# Interface mutations in a minibinder against a CheY-like chemotaxis protein

The target was a CheY-like chemotaxis protein from Alphaproteobacteria, possibly a single domain of the full protein.

Target sequence: MLVVEDEPILRLDAISMVEKAGFEAVEALSSADAIRLLEERLDIRLVYMDLDMPRSRKGIEIAAAIRKRWPPIEIILTAAYFTRESVELPERAEFYPKPVDHVEIVGAMRRLMDREAAKPV

The starting design was an 80-residue minibinder: MSRELRRAIDYLLESVRFSKRQGIRVEDLLDKILYNGYAYRRRGLASPLMEELLRRVEEARRRFKTPEEVEAFLRRARAA

Folding the sequences together gives this model.
Amino acid sequence: MLVVEDEPILRLDAISMVEKAGFEAVEALSSADAIRLLEERLDIRLVYMDLDMPRSRKGIEIAAAIRKRWPPIEIILTAAYFTRESVELPERAEFYPKPVDHVEIVGAMRRLMDREAAKPV
Amino acid sequence: MSRELRRAIDYLLESVRFSKRQGIRVEDLLDKILYNGYAYRRRGLASPLMEELLRRVEEARRRFKTPEEVEAFLRRARAA
Repeated sequence: MLVVEDEPILRLDAISMVEKAGFEAVEALSSADAIRLLEERLDIRLVYMDLDMPRSRKGIEIAAAIRKRWPPIEIILTAAYFTRESVELPERAEFYPKPVDHVEIVGAMRRLMDREAAKPV
Repeated sequence: MSRELRRAIDYLLESVRFSKRQGIRVEDLLDKILYNGYAYRRRGLASPLMEELLRRVEEARRRFKTPEEVEAFLRRARAA
């Protein structure tokens, strides 16, 4: 799974959550790094992305671009400064406000990974 | 010390070095980290790893004023 977060403590918290759930975590500190990694790694199936990155006021647009370019990849979005109602989520993306609950996010990851695995190629 | 905690301390060290290169006061970096971590703690959502990191950041913020002092503290914490 790709973790996109620029704040070091929150990024490491998310990586710990992903690894404890039994998934491999790949780190990105910016949306540009995230796109580069998605281009390089064909094995990434889920993106967990922070919308509050200051250098990326267009986090929603980046999430939409990821959905369009890699349709099978599942998308989970987090934010402290946005509400679910204030963002236009890409199709099938899920949104969880910060602070995030690990049980809730891991449940979403497992559910979405099961849905992704069931999709026809 | 767990592999996860060592990696976390290395990330904090890199953040201190980056702040120093950018002319960002180390106190301002530490206060930002504490602000985020306290928001998680208030909700009961801070993981054990986050709590361990916050404890070290709290001590660094309380005891030290310079990035060099904070780096030295974090290196000692990594070695323990």

The site on the target comprised a helix running from Pro8 to Lys20, the preceding loop residues Asp6 and Glu7, the strand residue Glu27, and the Lys98–Asp101 loop with the adjoining His102. All structures and binding outcomes described here were computed, not measured. Each mutation was made in the binder and compared with the template, meaning the best design obtained up to that point.

## Binder helices 2 and 3 and their connecting loop

With the loop mutation Leu45Val, binding was predicted to be comparable to that of the starting design. Neither protein could be placed reliably on the target, so the effect of a shorter hydrophobic side chain on the contacts was unknown. The starting design remained the template.

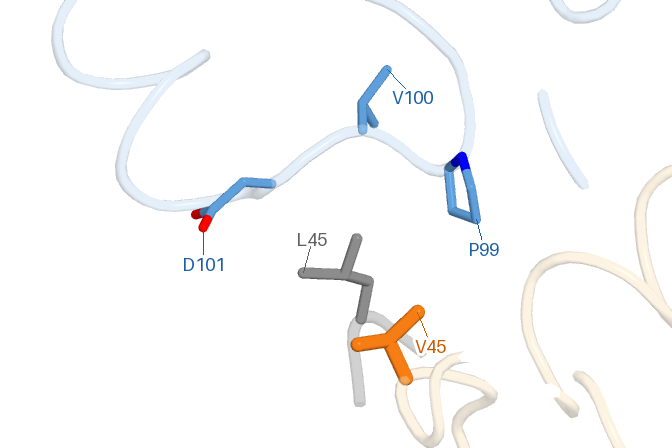
Binder mutation Leu45Val is shown with the old side chain in gray, the new one in orange and target Pro99, Val100 and Asp101 in blue. In every panel, a dashed line is a polar contact in that particular model; a bond that most other predictions lack is treated as absent in the text.

Swapped into the template, Leu45Glu did not appreciably alter predicted binding. A negative charge in the loop left the binding mode as uncertain as before, and the mutation was not kept.

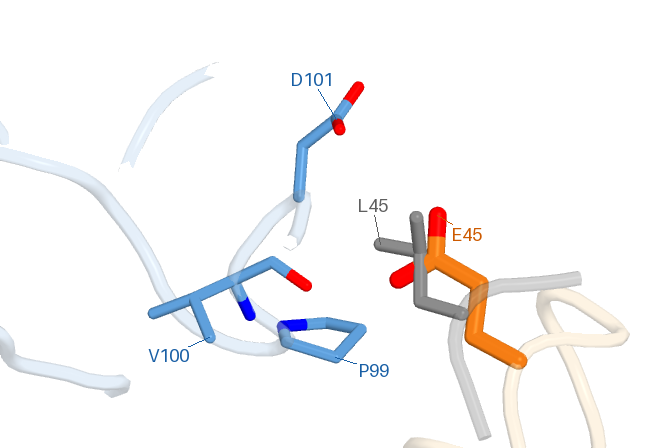
Leu45Glu is shown with target Pro99, Val100 and Asp101.

For Ile33Met, in helix 2, computed binding improved. The binder now took up a defined position, with Met33 resting against target Glu7, Pro8 and Ile9. Methionine is unbranched and more flexible than isoleucine, which may have let it fit around the start of the target helix. This mutant became the template.

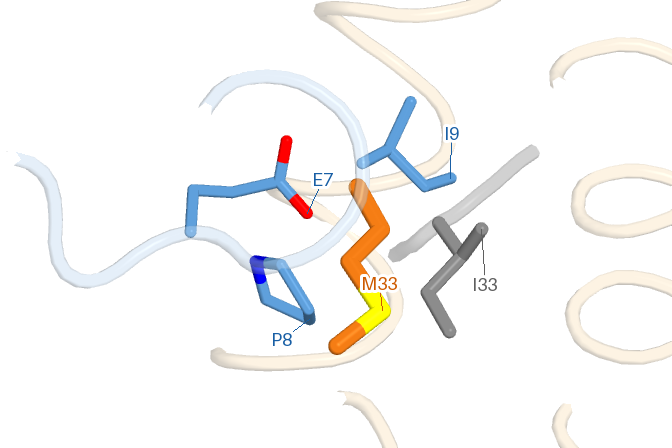
Ile33Met is shown with target Glu7, Pro8 and Ile9.

As a variant of the new template, Ser47Thr was predicted to be about as effective a binder. The loop serine had made no persistent contact, and threonine only grazed target Asp13. Elsewhere, binder Phe18 met target Leu29 and binder Lys32 formed a salt bridge with target Asp50, but these additions brought no evident benefit. Serine was retained.

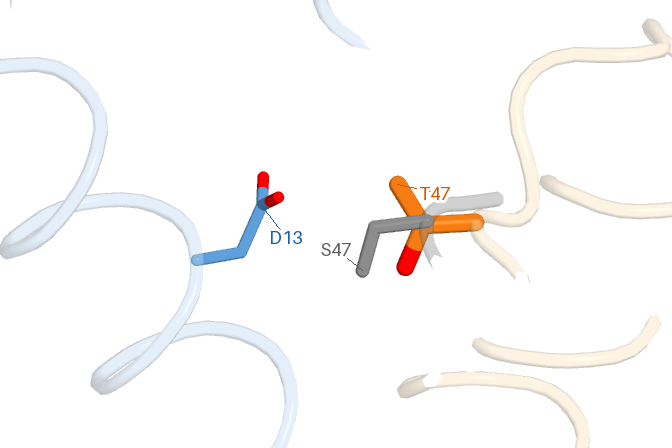
Ser47Thr is shown with target Asp13.

In the model, Asn36Thr appeared to leave the binder worse at binding the target. Asn36, in helix 2, had lain against target Leu10, whereas the mutant could not be positioned with confidence. Threonine branches at its β-carbon, close to the backbone, and may have fitted poorly in this helical position. The mutation was discarded.

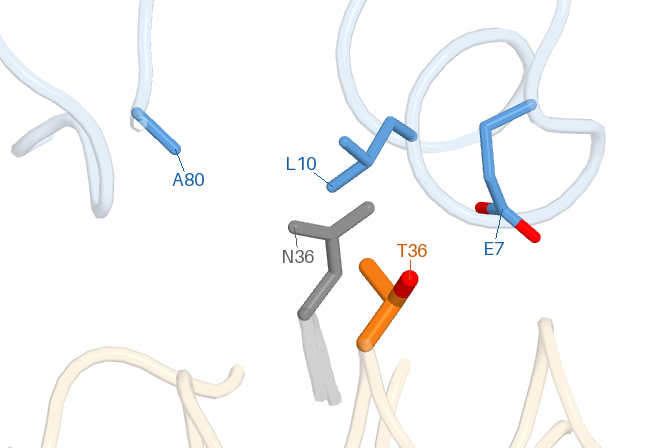
Asn36Thr is shown with target Glu7, Leu10 and Ala80.

When Leu53Tyr was made in helix 3, predicted binding was poorer. Leucine had formed a hydrophobic contact with target Ile9, and with tyrosine the complex was no longer well defined. The larger, hydroxyl-bearing ring was perhaps hard to accommodate against this aliphatic side chain. Leucine was kept.

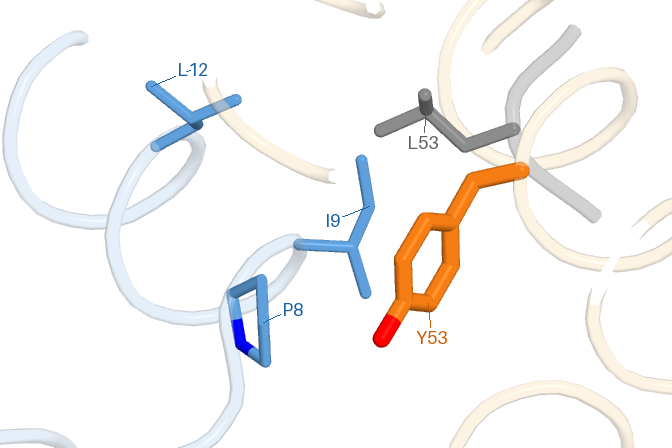
Leu53Tyr is shown with target Pro8, Ile9 and Leu12.

Introduced into the template, Leu45Arg left modelled binding essentially unchanged. Arginine preserved the leucine's contacts with target Pro99 and Asp101, reached Val100 and hydrogen-bonded to the Pro99 backbone. Binder Tyr11 meanwhile lost contact with target Arg11, possibly offsetting those gains. The mutation was not carried forward.

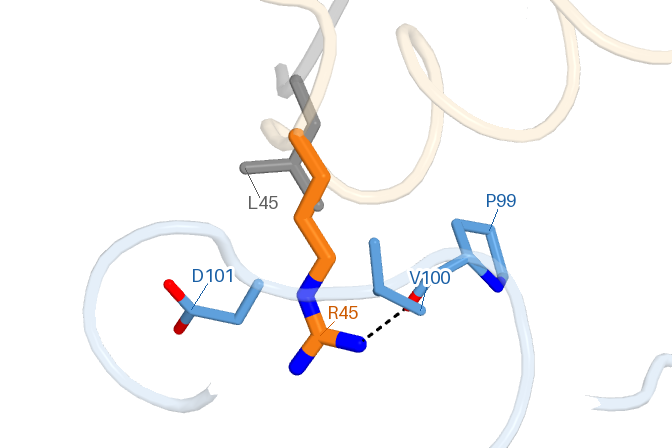
Leu45Arg is shown with target Pro99, Val100 and Asp101.

In the case of Tyr40Asp, computed binding worsened greatly. From helix 2, Tyr40 had contacted target Leu10, Pro99 and Val100 and hydrogen-bonded to the Val100 backbone, linking the helix and loop of the site. The mutant had no dependable placement and was rejected. Aspartate was probably too short to span these elements, and its charge would be costly to bury among nonpolar residues.

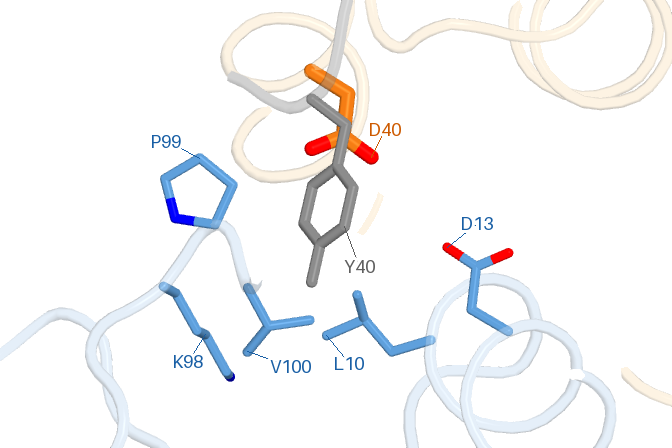
Tyr40Asp is shown with target Leu10, Asp13, Lys98, Pro99 and Val100.

Relative to the template, Met33Tyr was predicted to be a far weaker binder. The fit of methionine against target Glu7, Pro8 and Ile9 gave way to an uncertain binding mode. A broad, rigid ring presumably could not follow this surface as a flexible chain did, and Met33 stayed.

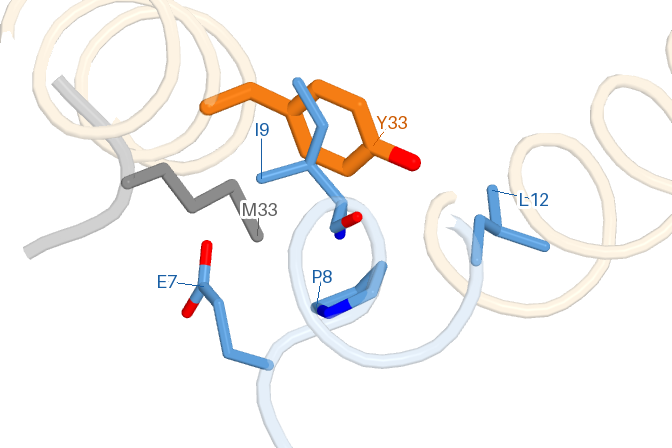
Met33Tyr is shown with target Glu7, Pro8, Ile9 and Leu12.

## The target-facing sides of binder helices 1 and 2

In the model, Tyr11Lys appeared to make binding neither better nor worse. Tyr11, in helix 1, had lain across target Arg11, Leu12, Ile15 and Glu27, with a hydrogen bond to Glu27. Lysine lost Ile15 but still touched Leu12, formed a salt bridge with Glu27 and made a backbone hydrogen bond with Arg11.

Binder Ser15 also gained a hydrogen bond to target Arg11, and binder Phe18 a contact with target Leu29, while binder Glu14 approached the like-charged target Glu27. Gains and losses may have balanced, and tyrosine was retained.

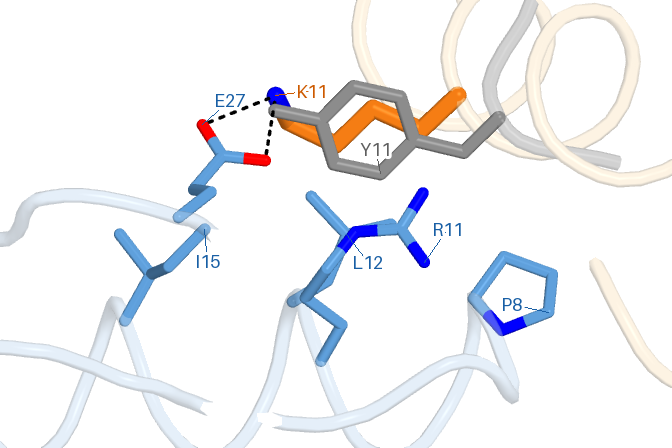
Tyr11Lys is shown with target Pro8, Arg11, Leu12, Ile15 and Glu27.

With Met33His, binding was expected to be poorer. No reliable arrangement replaced the methionine's contacts with target Glu7, Pro8 and Ile9, and the template was unchanged. Histidine, tyrosine and isoleucine had all fared worse than methionine, suggesting a preference for a slender, flexible, nonpolar side chain.

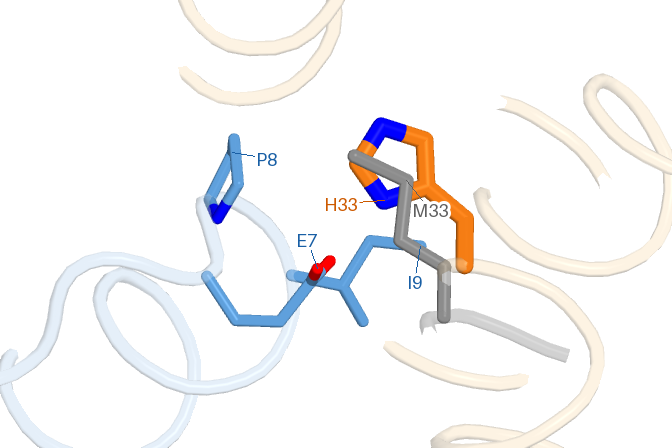
Met33His is shown with target Glu7, Pro8 and Ile9.

Placed in helix 1 of the template, Ala8Gly greatly boosted predicted binding. Alanine had sat against target Leu12, which glycine only brushed. However, binder Arg7 now contacted target Leu12, and binder Leu12 contacted target Ile9. Although glycine usually destabilizes helices, removing the methyl group may have allowed these neighbors to settle onto the hydrophobic face of the target helix. The Ala8Gly + Ile33Met design became the template.

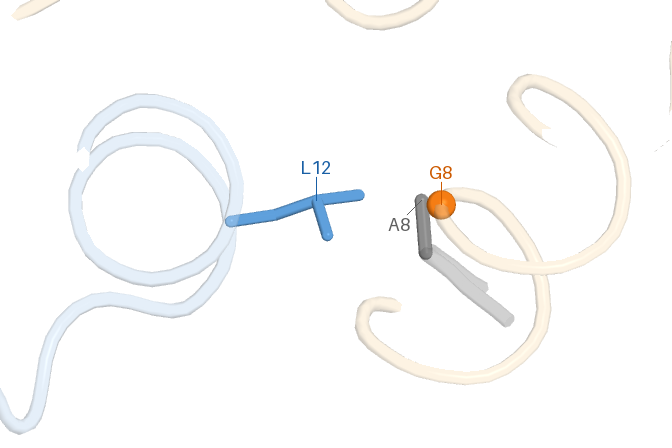
Ala8Gly is shown with target Leu12.

For Ala39Arg, in helix 2, computed binding held steady. Alanine had lightly touched target Pro99, and arginine made only glancing contacts with target Ala80, Lys98 and Pro99. Binder Glu4 gained a hydrogen bond to target Ser16, but the salt bridge from binder Lys32 to target Asp6 was lost, as was the hydrogen bond from binder Tyr40 to the target Val100 backbone. The mutation was not adopted.

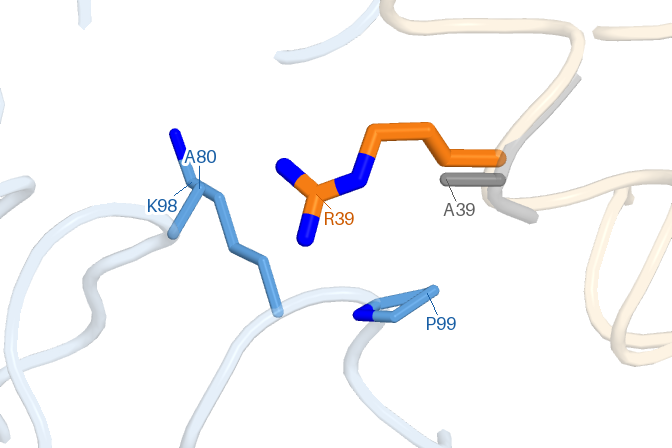
Ala39Arg is shown with target Ala80, Lys98 and Pro99.

As a variant of the template, Tyr11Leu was a much weaker predicted binder. Leucine kept the contact with target Leu12 but lost those with Arg11, Ile15 and Glu27, including the Glu27 hydrogen bond. Since lysine had been tolerated in the earlier template, the position probably needed length and a polar tip able to engage target Glu27, more than a ring as such. Tyr11 was kept.

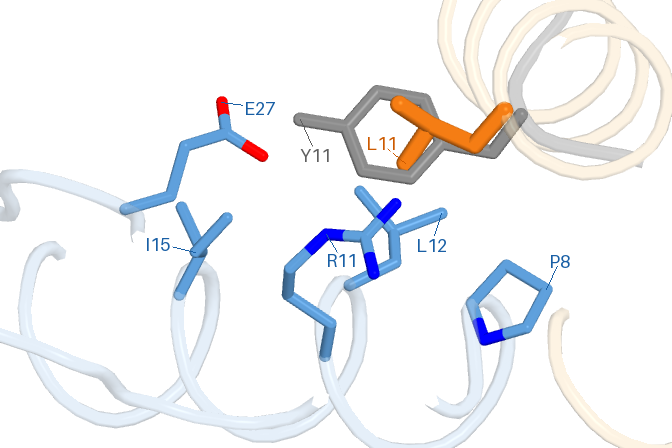
Tyr11Leu is shown with target Pro8, Arg11, Leu12, Ile15 and Glu27.

According to the model, Asn36Tyr left the binder about as capable as before. In this template, asparagine hydrogen-bonded to target Glu7 and contacted Leu10, whereas tyrosine lay against both without the hydrogen bond. Binder Glu4 gained a hydrogen bond to target Ser16, while binder Lys32 and Met33 lost their respective interactions with target Asp6 and Glu7. This tolerance of bulk was consistent with branching having been the difficulty with threonine. Asparagine remained in place.

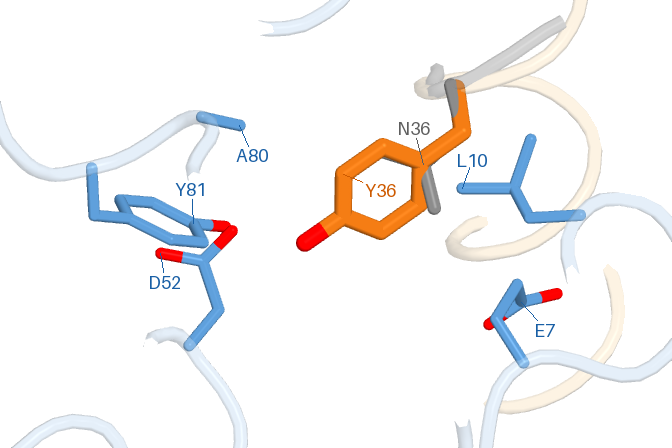
Asn36Tyr is shown with target Glu7, Leu10, Asp52, Ala80 and Tyr81.

When Ala39Pro was made, predicted binding was far better. Proline nestled against target Pro99, which alanine had scarcely reached. Binder Glu4 gained a hydrogen bond to target Ser16 and a salt bridge with target Lys20. Binder Asn36 shifted its packing from target Leu10 to Glu7, and binder Met33 withdrew from target Glu7 and Ile9.

Proline often disrupts helices, but here its compact ring may have supplied a close nonpolar fit that neither alanine nor arginine offered. The distant changes also suggested an adjustment in how the binder was seated. The mutation was added to the template.

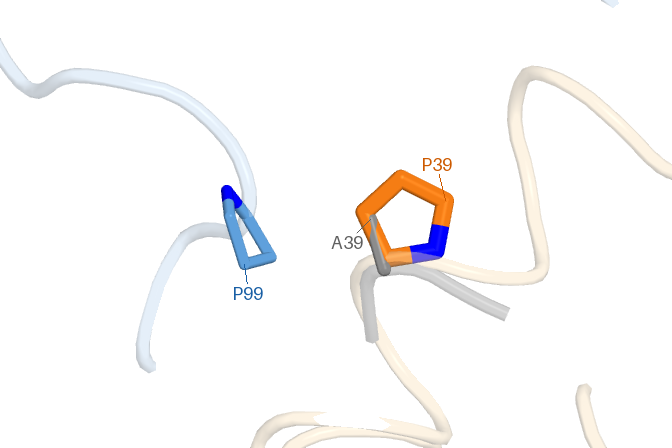
Ala39Pro is shown with target Pro99.

## Polar contacts along the target helix

Swapped into this template, Arg7Trp severely impaired modelled binding. Arg7, in helix 1, had rested on target Leu12 and formed a salt bridge with target Glu19, whereas tryptophan found no lasting contact. Binder Met33 regained target Ile9, but binder Tyr11 lost target Ile15, binder Leu12 lost target Ile9, and binder Asn36 lost its hydrogen bond to target Glu7. Arginine was retained, its aliphatic stem and positive tip apparently matching the adjacent nonpolar and acidic surfaces.

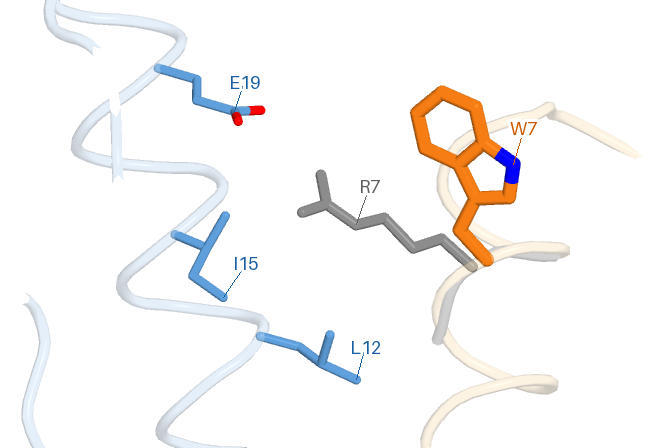
Arg7Trp is shown with target Leu12, Ile15 and Glu19.

In the case of Glu4Ala, also in helix 1, computed binding stayed about level. The hydrogen bond to target Ser16 and the salt bridge with target Lys20 were exchanged for a marginal contact with target Leu12. Those polar interactions may have contributed little overall, as is common where water competes for the same groups. The template kept Glu4.

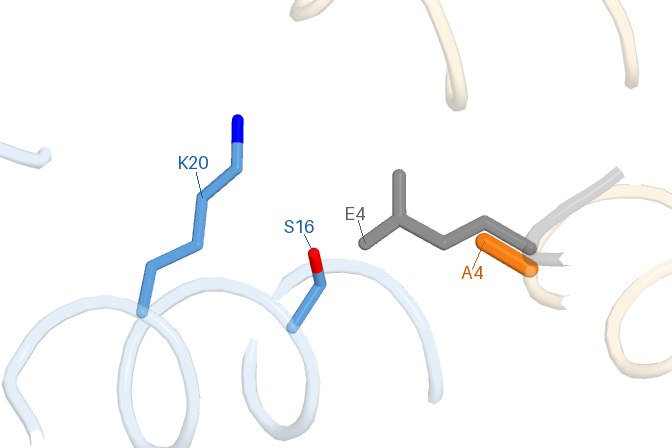
Glu4Ala is shown with target Ser16 and Lys20.

Compared with the template, Ser47His was predicted to be a much weaker binder. By this stage the loop serine hydrogen-bonded to target Asp13, and with histidine the binder's position became uncertain. Threonine had been tolerated in an earlier template, so the larger ring, the loss of the hydroxyl group or both may have been responsible. The mutation was rejected.

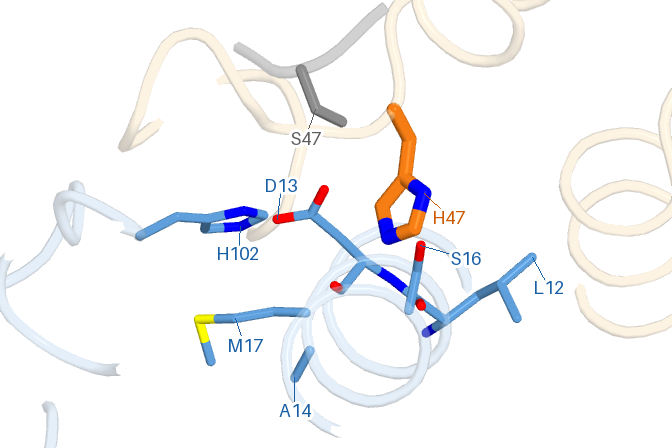
Ser47His, overlaid on the template's pose, is shown with target Leu12, Asp13, Ala14, Ser16, Met17 and His102.

## The interface as a whole

The best design was Ala8Gly + Ile33Met + Ala39Pro. It was predicted to bind far better than the starting design, and its interface was modelled with confidence.

Final sequence: MSRELRRGIDYLLESVRFSKRQGIRVEDLLDKMLYNGYPYRRRGLASPLMEELLRRVEEARRRFKTPEEVEAFLRRARAA

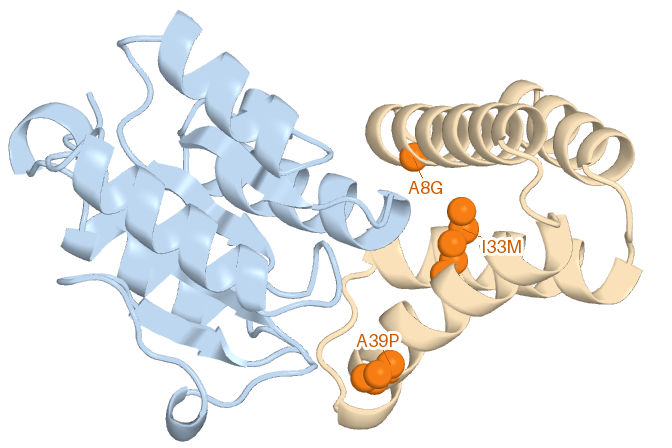
The final complex is shown with the target in pale blue, the binder in pale orange and the side chains that differ from the starting design as orange spheres.

On binder helix 1, the predictions favored glycine at position 8 beside target Leu12, together with long side chains that combined packing with a polar interaction. These were Arg7, reaching target Glu19, and tyrosine or lysine at position 11, reaching target Glu27. On helix 2, they favored a flexible Met33 against target Pro8, a compact Pro39 against target Pro99, and Tyr40 spanning target Leu10, Pro99 and Val100. A small hydroxyl-bearing residue suited binder position 47 next to target Asp13, and leucine suited position 53 against target Ile9.

Binder positions 4 and 45 were more permissive, and extra hydrogen bonds or salt bridges did not reliably improve computed binding. The predictions argued against rings at binder positions 7, 33, 47 and 53, β-branched residues at 33 and 36, and shorter side chains that gave up the reach of Tyr11 or Tyr40.